# Reading a nanobody interface on a phosphopantetheine-containing protein

The target is a phosphopantetheine-containing protein from Actinomycetes, or possibly one domain of it. The binding site is mostly helical and combines exposed hydrophobic side chains with several charged ones, most of them acidic.

Target sequence: MAVYEGAVAQVWADVIGVDVSEVDTVTSFFDVGGNSFLLIKLVDELNSVLGIETDIVALLEYSTIEEFVAHCNSRLDRAESEPA

Starting nanobody: QVQLQESGGGLVQAGGSLRLSCAASGTIISRNIAGWYRQAPGKEREFVATINPEGDTAYADSVKGRFTISRDNAKNTVYLQMNSLKPEDTAVYYCAVIVIYSPSGRDFHVYWGQGTQVTVSS

Structure prediction before any mutation:
Amino acid sequence: MAVYEGAVAQVWADVIGVDVSEVDTVTSFFDVGGNSFLLIKLVDELNSVLGIETDIVALLEYSTIEEFVAHCNSRLDRAESEPA
Amino acid sequence: QVQLQESGGGLVQAGGSLRLSCAASGTIISRNIAGWYRQAPGKEREFVATINPEGDTAYADSVKGRFTISRDNAKNTVYLQMNSLKPEDTAVYYCAVIVIYSPSGRDFHVYWGQGTQVTVSS
Repeated sequence: MAVYEGAVAQVWADVIGVDVSEVDTVTSFFDVGGNSFLLIKLVDELNSVLGIETDIVALLEYSTIEEFVAHCNSRLDRAESEPA
Repeated sequence: QVQLQESGGGLVQAGGSLRLSCAASGTIISRNIAGWYRQAPGKEREFVATINPEGDTAYADSVKGRFTISRDNAKNTVYLQMNSLKPEDTAVYYCAVIVIYSPSGRDFHVYWGQGTQVTVSS
């Protein structure tokens, strides 16, 4: 299932406690009010709400929504070419 | 210098249990994010479980309800209790410690252990 920037933005906003309008796709999680203590909650919410398999290392390496979504969809493309 | 040493891997029959340990030196486990990853032959390394300084945890969907991450601060060690093991859990398991050096999160490093093999036979 494809990952969409709007859905990720809403999860980020909920975890940080800000309005989704304050979360743009090219600003780092840490620059919009996130911090290292929120990373576990973010992982858990992204995985449960969006049905993806992300982790803290991916969030640190792909720290904007644009980068993160591209990473997730790239993984899905590779996973769809292999049997489950 | 950070060093992570995994142990506890081995061969186990499906339905069995194993407990992995990751002893750390050069970093304090309880002050950093720690986790377990695994890599099966021909596949990318995948997330298994993570724990933060507050004790919050997250798990990959494939292991929820079967695996539990924990730590012993006095021993500077993180654990992975693996129950109800399946052949699909066969992989090299890696301990990771994620040190974030700056409040912005831009200055970080991930330290990896050498891995321990877990093989689950049917």

All structures and binding effects here are computed, and only experiments could confirm them. Numbering runs sequentially along each chain and follows no antibody scheme.

At the start, the binder's CDR2 loop lies against target Phe37 and Ile40, and CDR1 meets target Ile56. CDR3 covers target Ile56, Val57, Leu60 and Glu61 and reaches Asp31, while the framework engages target Asp55 and Arg78. Each design is compared with its parent, the best design up to that point.

## CDR3 and its neighbors in CDR2

What does Y59L/P103E/V110I do to the starting nanobody? Predicted binding is reduced. In the parent, binder Tyr59 has no consistent partner, Pro103 grazes target Phe30, and Val110 rests on target Val57. The variant cannot be placed reliably on the target, so its contacts are unknown and no single change can be blamed.

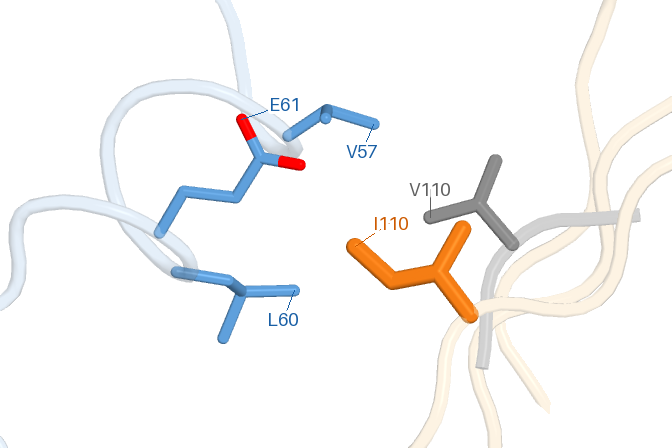
V110I is shown near target Val57, Leu60 and Glu61, with the old side chain gray, the new one orange and target residues blue. Each close-up shows one of several predicted models, with close polar atoms joined by dashes; some don't hold up in repeat predictions, and the text doesn't count them.

How does S104D, which adds a negative charge to CDR3, affect binding? Predicted binding is essentially unchanged, and the parent stays. Binder Ser104 only brushes target Phe30, and the aspartate is similarly light against target Ser28, Phe30 and Asp31. The position probably lies too near the rim for this charge to matter much.

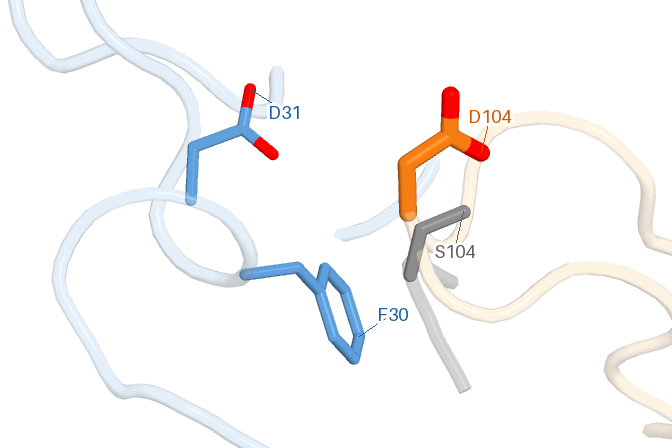
S104D is shown beside target Phe30 and Asp31.

What follows from S104T/R106Y/F108P, all in CDR3? This design is predicted to bind more weakly. In the parent, binder Ser104 is peripheral, Arg106 forms a salt bridge with target Asp31, and Phe108 lies against target Leu60 and Glu61. Tyrosine lacks the charge and proline the broad ring, so either loss could matter, but the variant gives no dependable structure to check.

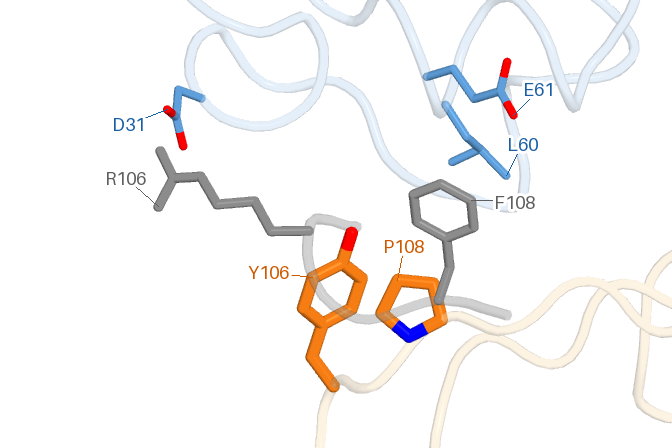
R106Y and F108P are laid onto the parent's pose beside target Asp31, Leu60 and Glu61.

How does D56S/T57I/I100P fare? It is expected to be a much weaker binder. The parent's Asp56 sits against target Ile40, which its Thr57 just reaches, and its Ile100 contacts target Leu60. The new binding arrangement is uncertain. Proline may remove hydrophobic contact and distort CDR3, though the CDR2 changes could also contribute.

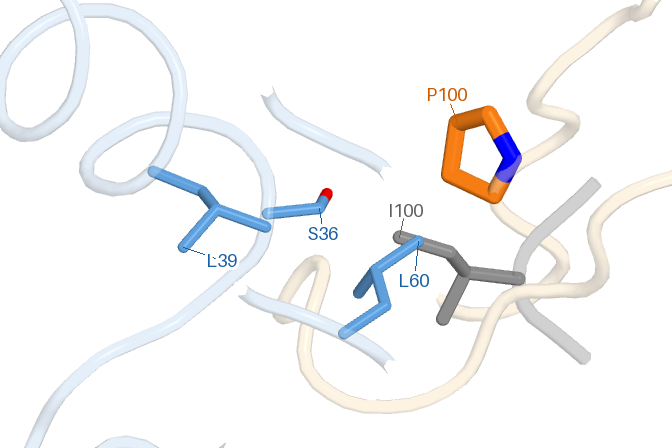
I100P is shown with target Ser36, Leu39 and Leu60.

What is the effect of T50V/D56N/F108Y? Predicted binding stays about level, so the changes are not kept. Binder Val50 retains threonine's contact with target Ile40 and adds Ile56, while binder position 56 switches from target Ile40 to Phe37. Binder Tyr108 holds target Leu60 but loses Glu61. These similarly shaped replacements may each be tolerated, or their effects may cancel.

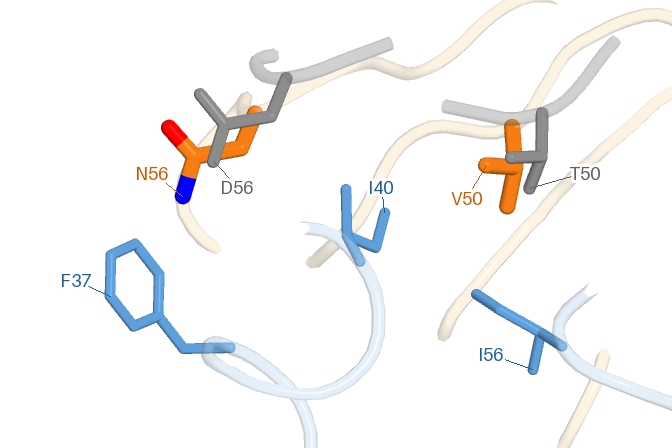
T50V and D56N are shown with target Phe37, Ile40 and Ile56.

Where does T50S/D56Y/S104G leave binding? The combination is computed to be unfavorable. In the parent, Thr50 and Asp56 both lean on target Ile40, and Ser104 skims target Phe30. No trustworthy placement emerges for the variant. A lost methyl group, a bulky tyrosine and a more flexible CDR3 are all possible causes.

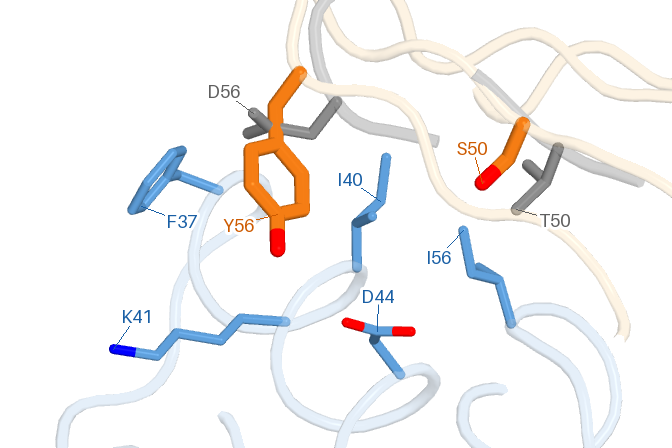
D56Y and T50S are shown among target Phe37, Ile40, Lys41, Asp44 and Ile56.

What happens with A58G/F108W? The design is predicted to bind more tightly and becomes the parent. Binder Trp108 covers target Leu60 and Glu61, as phenylalanine does. Binder Ala58 lightly touches target Ile40, Val43 and Asp44, whereas glycine no longer reaches Val43. Binder Asp56 also comes off target Ile40. The larger ring may cover its patch more fully, but glycine's backbone freedom could also help, and the two effects cannot be separated.

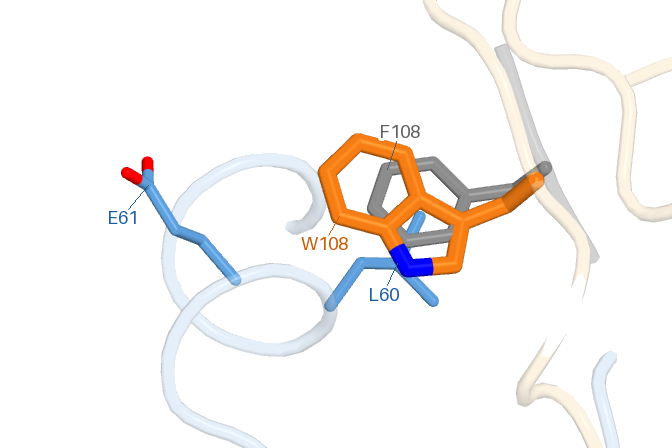
F108W is shown against target Leu60 and Glu61.

## The CDR3 tip and the hydrophobic patch

How does S104P/G105L, at the tip of CDR3, compare with this parent? Predicted binding is greatly reduced. Both original residues only graze target Phe30. Their replacements press against it, and binder Leu105 also reaches target Leu60, but binder Ile100 loses its own contact with that leucine. The added contacts may come at the cost of a better loop arrangement.

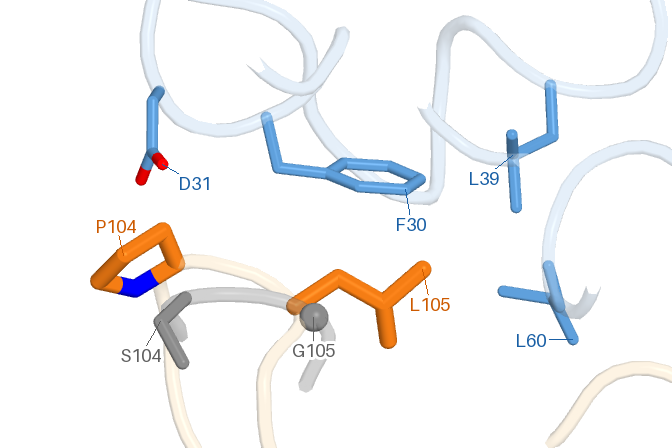
G105L and S104P are shown with target Phe30, Asp31, Leu39 and Leu60.

What does S104D do in the parent carrying A58G/F108W? It is computed to be roughly neutral and is not kept. Serine's faint contact with target Phe30 becomes faint contact with Ser28, Phe30 and Asp31, which again suggests a peripheral position.

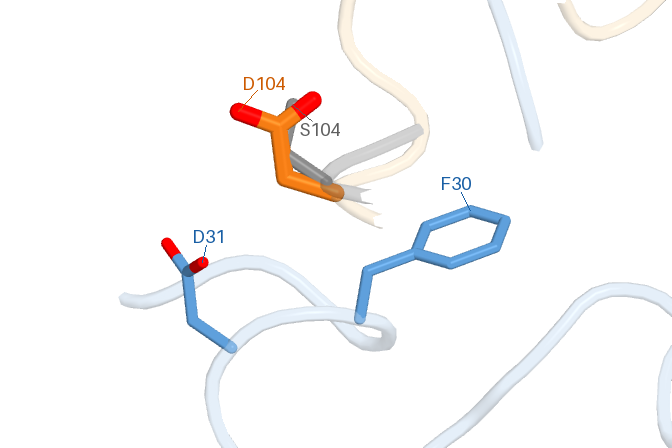
S104D is shown near target Phe30 and Asp31.

What comes of I100K in CDR3? The design is predicted to bind far more weakly. Binder Ile100 rests on target Leu60, while the lysine variant has no reliable bound structure. Burying a charge beside leucine is generally costly. Together with the earlier design containing I100P, this suggests that the position needs a nonpolar side chain shaped like isoleucine.

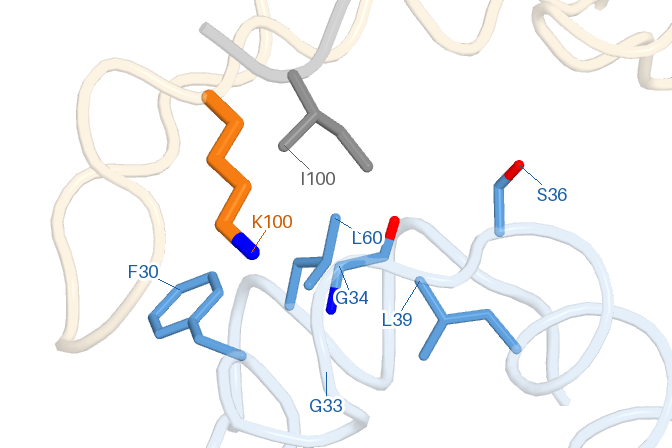
I100K is shown with target Phe30, Ser36, Leu39 and Leu60.

How does I98F, exchanging one hydrophobic CDR3 residue for another, turn out? It is computed to be strongly unfavorable. Binder Ile98 fits against target Ile56 and Val57, but with phenylalanine the binder's placement becomes uncertain. A larger, rigid ring probably does not fit the space occupied by the branched chain, so hydrophobicity alone seems insufficient.

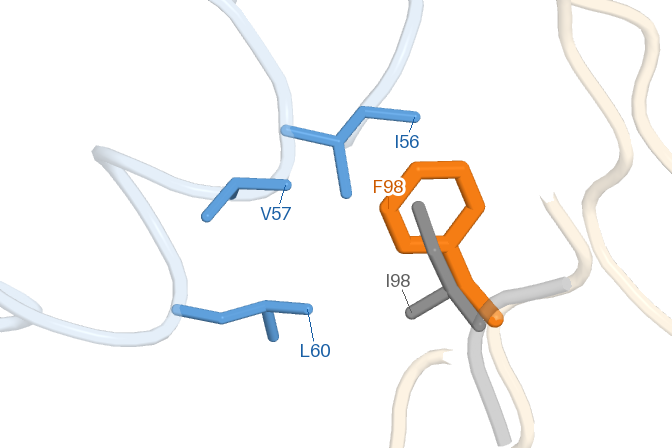
I98F is shown beside target Ile56, Val57 and Leu60.

What does N52W in CDR2 do? This design is expected to be a far weaker binder. Binder Asn52 contacts target Ile40, and tryptophan spreads across Leu39, Ile40 and Ile56. However, the whole binder shifts: its Thr50 leaves target Ile40, its Ile100 trades target Leu60 for Ser36, and its Asp61 approaches the like-charged target Glu53. Making room for the ring appears to spoil the fit elsewhere.

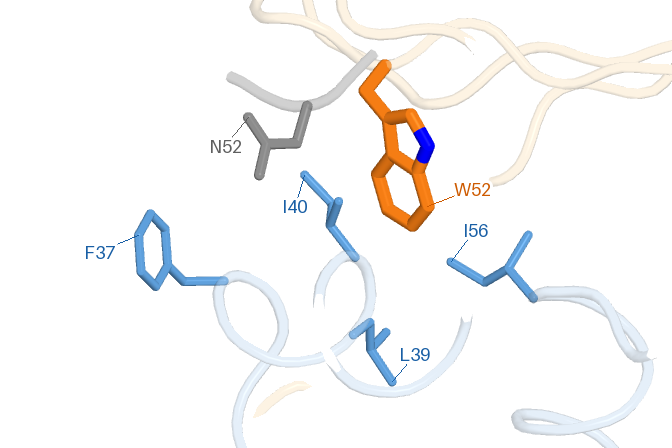
N52W is shown among target Phe37, Leu39, Ile40 and Ile56.

How does binding respond to I51L/G105N? Predicted binding is reduced. Binder Ile51 and Gly105 just reach target Ile40 and Phe30, respectively, and neither replacement has a lasting partner. Nearby, binder Pro103 settles on target Phe30, binder Ser104 hydrogen-bonds to target Asp31, and binder Arg106 moves its salt bridge from target Asp31 to Glu67. These exchanges do not clearly explain the decline.

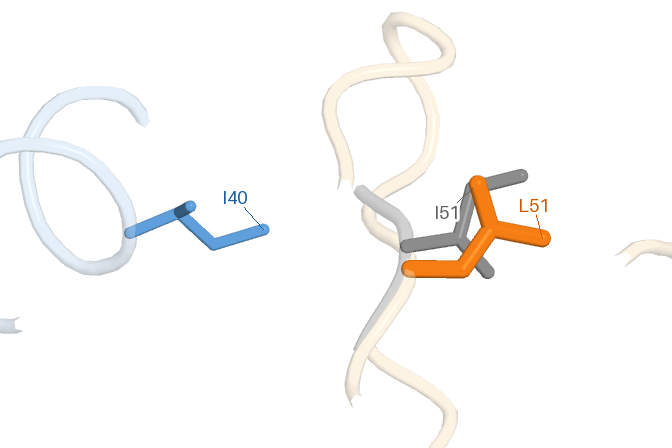
I51L is shown near target Ile40.

What is the result of R106K/V110I in CDR3? The design is predicted to bind much more weakly. Binder Lys106 keeps the salt bridge to target Asp31, and Ile110 keeps the contact with target Val57. Yet binder Ile100 slips from target Leu60 to Ser36. Even conservative changes may displace a neighbor, although neither is tested alone here.

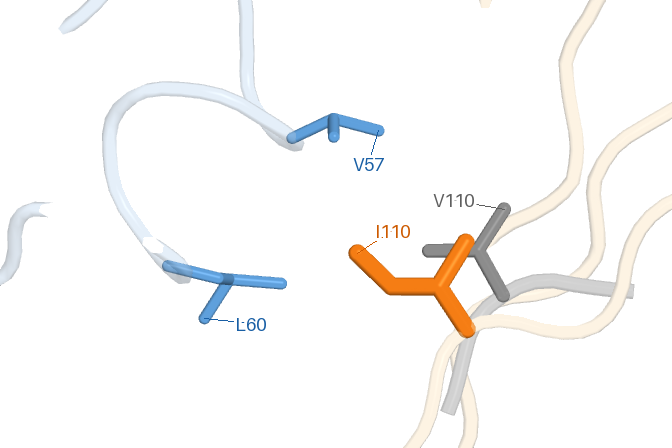
V110I is shown with target Val57 and Leu60.

## CDR2 and the rim of the site

What does E54V in CDR2 do? Predicted binding is improved, and this design becomes the parent. Both glutamate and valine lie against target Phe37, so the partner stays the same while the chemistry differs. A compact nonpolar side chain plausibly suits the aromatic ring better, and removing a negative charge may help against an acidic target.

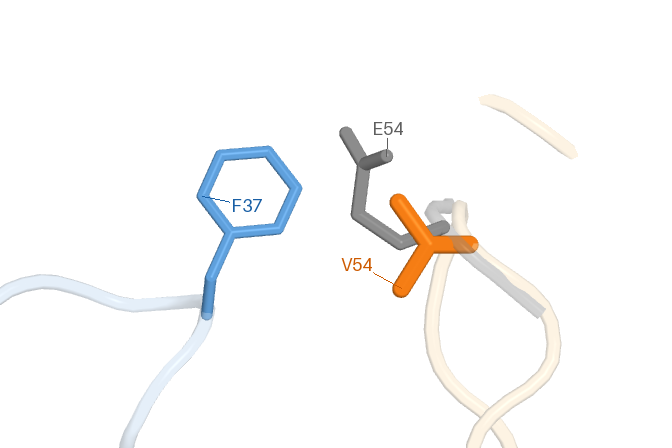
E54V is shown against target Phe37.

How does S104D behave once E54V is present? Predicted binding is about the same, and the parent is retained. Serine and aspartate both make only glancing contact with target Ser28 and Phe30, consistent with little being gained or lost.

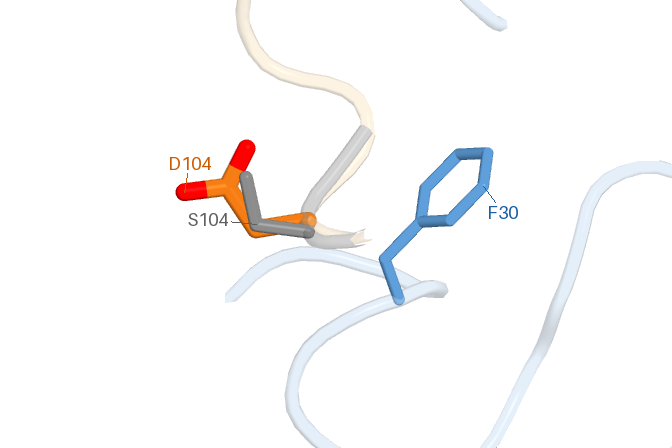
S104D is shown beside target Phe30.

What happens with T50A/Y101S/S104D? The design is expected to be a stronger binder, and all three changes are kept. Binder Ala50 preserves the contact with target Ile40, position 101 has no steady partner before or after, and position 104 still skims target Ser28 and Phe30. Elsewhere, binder Asn52 gains a hydrogen bond to the backbone of target Phe37, while binder Tyr37 loses contact with target Val57. The smaller alanine might let CDR2 settle closer, but similarly small serine appears in an earlier unfavorable combination, so size alone is no sure explanation. Since S104D alone is neutral, the gain probably involves T50A, Y101S or the changes acting together.

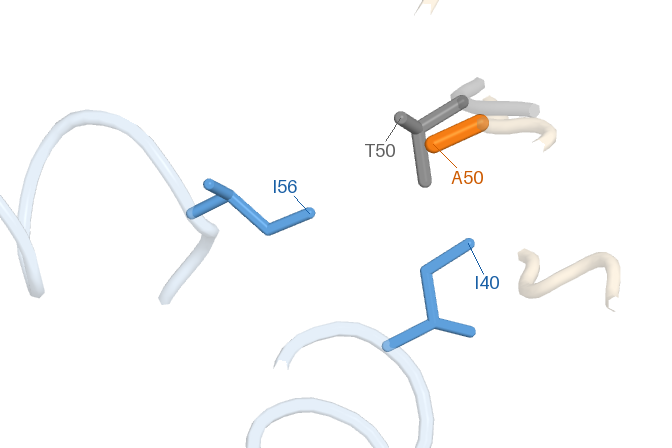
T50A is shown with target Ile40 and Ile56.

## The whole interface

The best design carries T50A/E54V/A58G/Y101S/S104D/F108W. It is predicted to bind far more tightly than the starting nanobody, and its interface is modelled with confidence.

Final sequence: QVQLQESGGGLVQAGGSLRLSCAASGTIISRNIAGWYRQAPGKEREFVAAINPVGDTGYADSVKGRFTISRDNAKNTVYLQMNSLKPEDTAVYYCAVIVISSPDGRDWHVYWGQGTQVTVSS

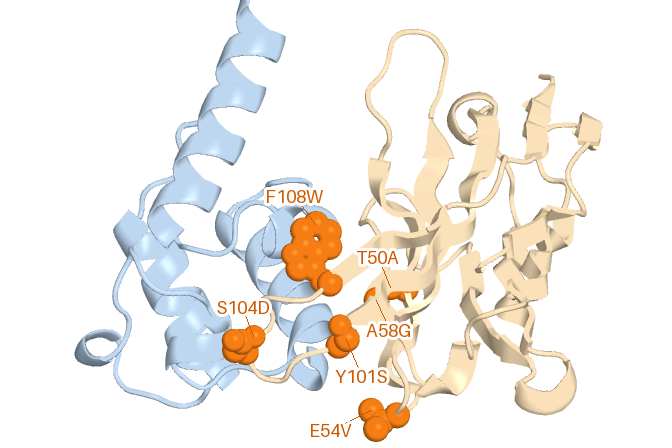
The final complex is shown with the target pale blue, the binder pale orange and side chains that differ from the start as orange spheres.

The predictions favor a closely fitted nonpolar surface over target Ile56, Val57 and Leu60. The binder supplies branched aliphatic side chains at Ile98, Ile100 and Val110, with a large aromatic ring at 108. Evidence is clearest for the two isoleucines, since Val110 changes only in combinations and Trp108 arrives together with Gly58.

Against target Phe37 and Ile40, the favored CDR2 has compact side chains: nonpolar Val54, hydrogen-bonding Asn52 and, less certainly, Ala50. Around this center, salt bridges join binder Arg106 to target Asp31, binder Lys64 to target Asp44, and binder Glu44 to target Arg75 and Arg78. Binder Tyr37 and Phe47 meet target Asp55, and binder Ile33 meets target Ile56, though the importance of these framework and CDR1 residues is untested. Binder position 104 accepts serine or aspartate about equally.

The predictions disfavor bulky rings at binder positions 52 and 98, lysine at 100, and the tested combinations that put new prolines into CDR3. They also argue against changes that draw binder Ile100 away from target Leu60, even when new contacts form elsewhere.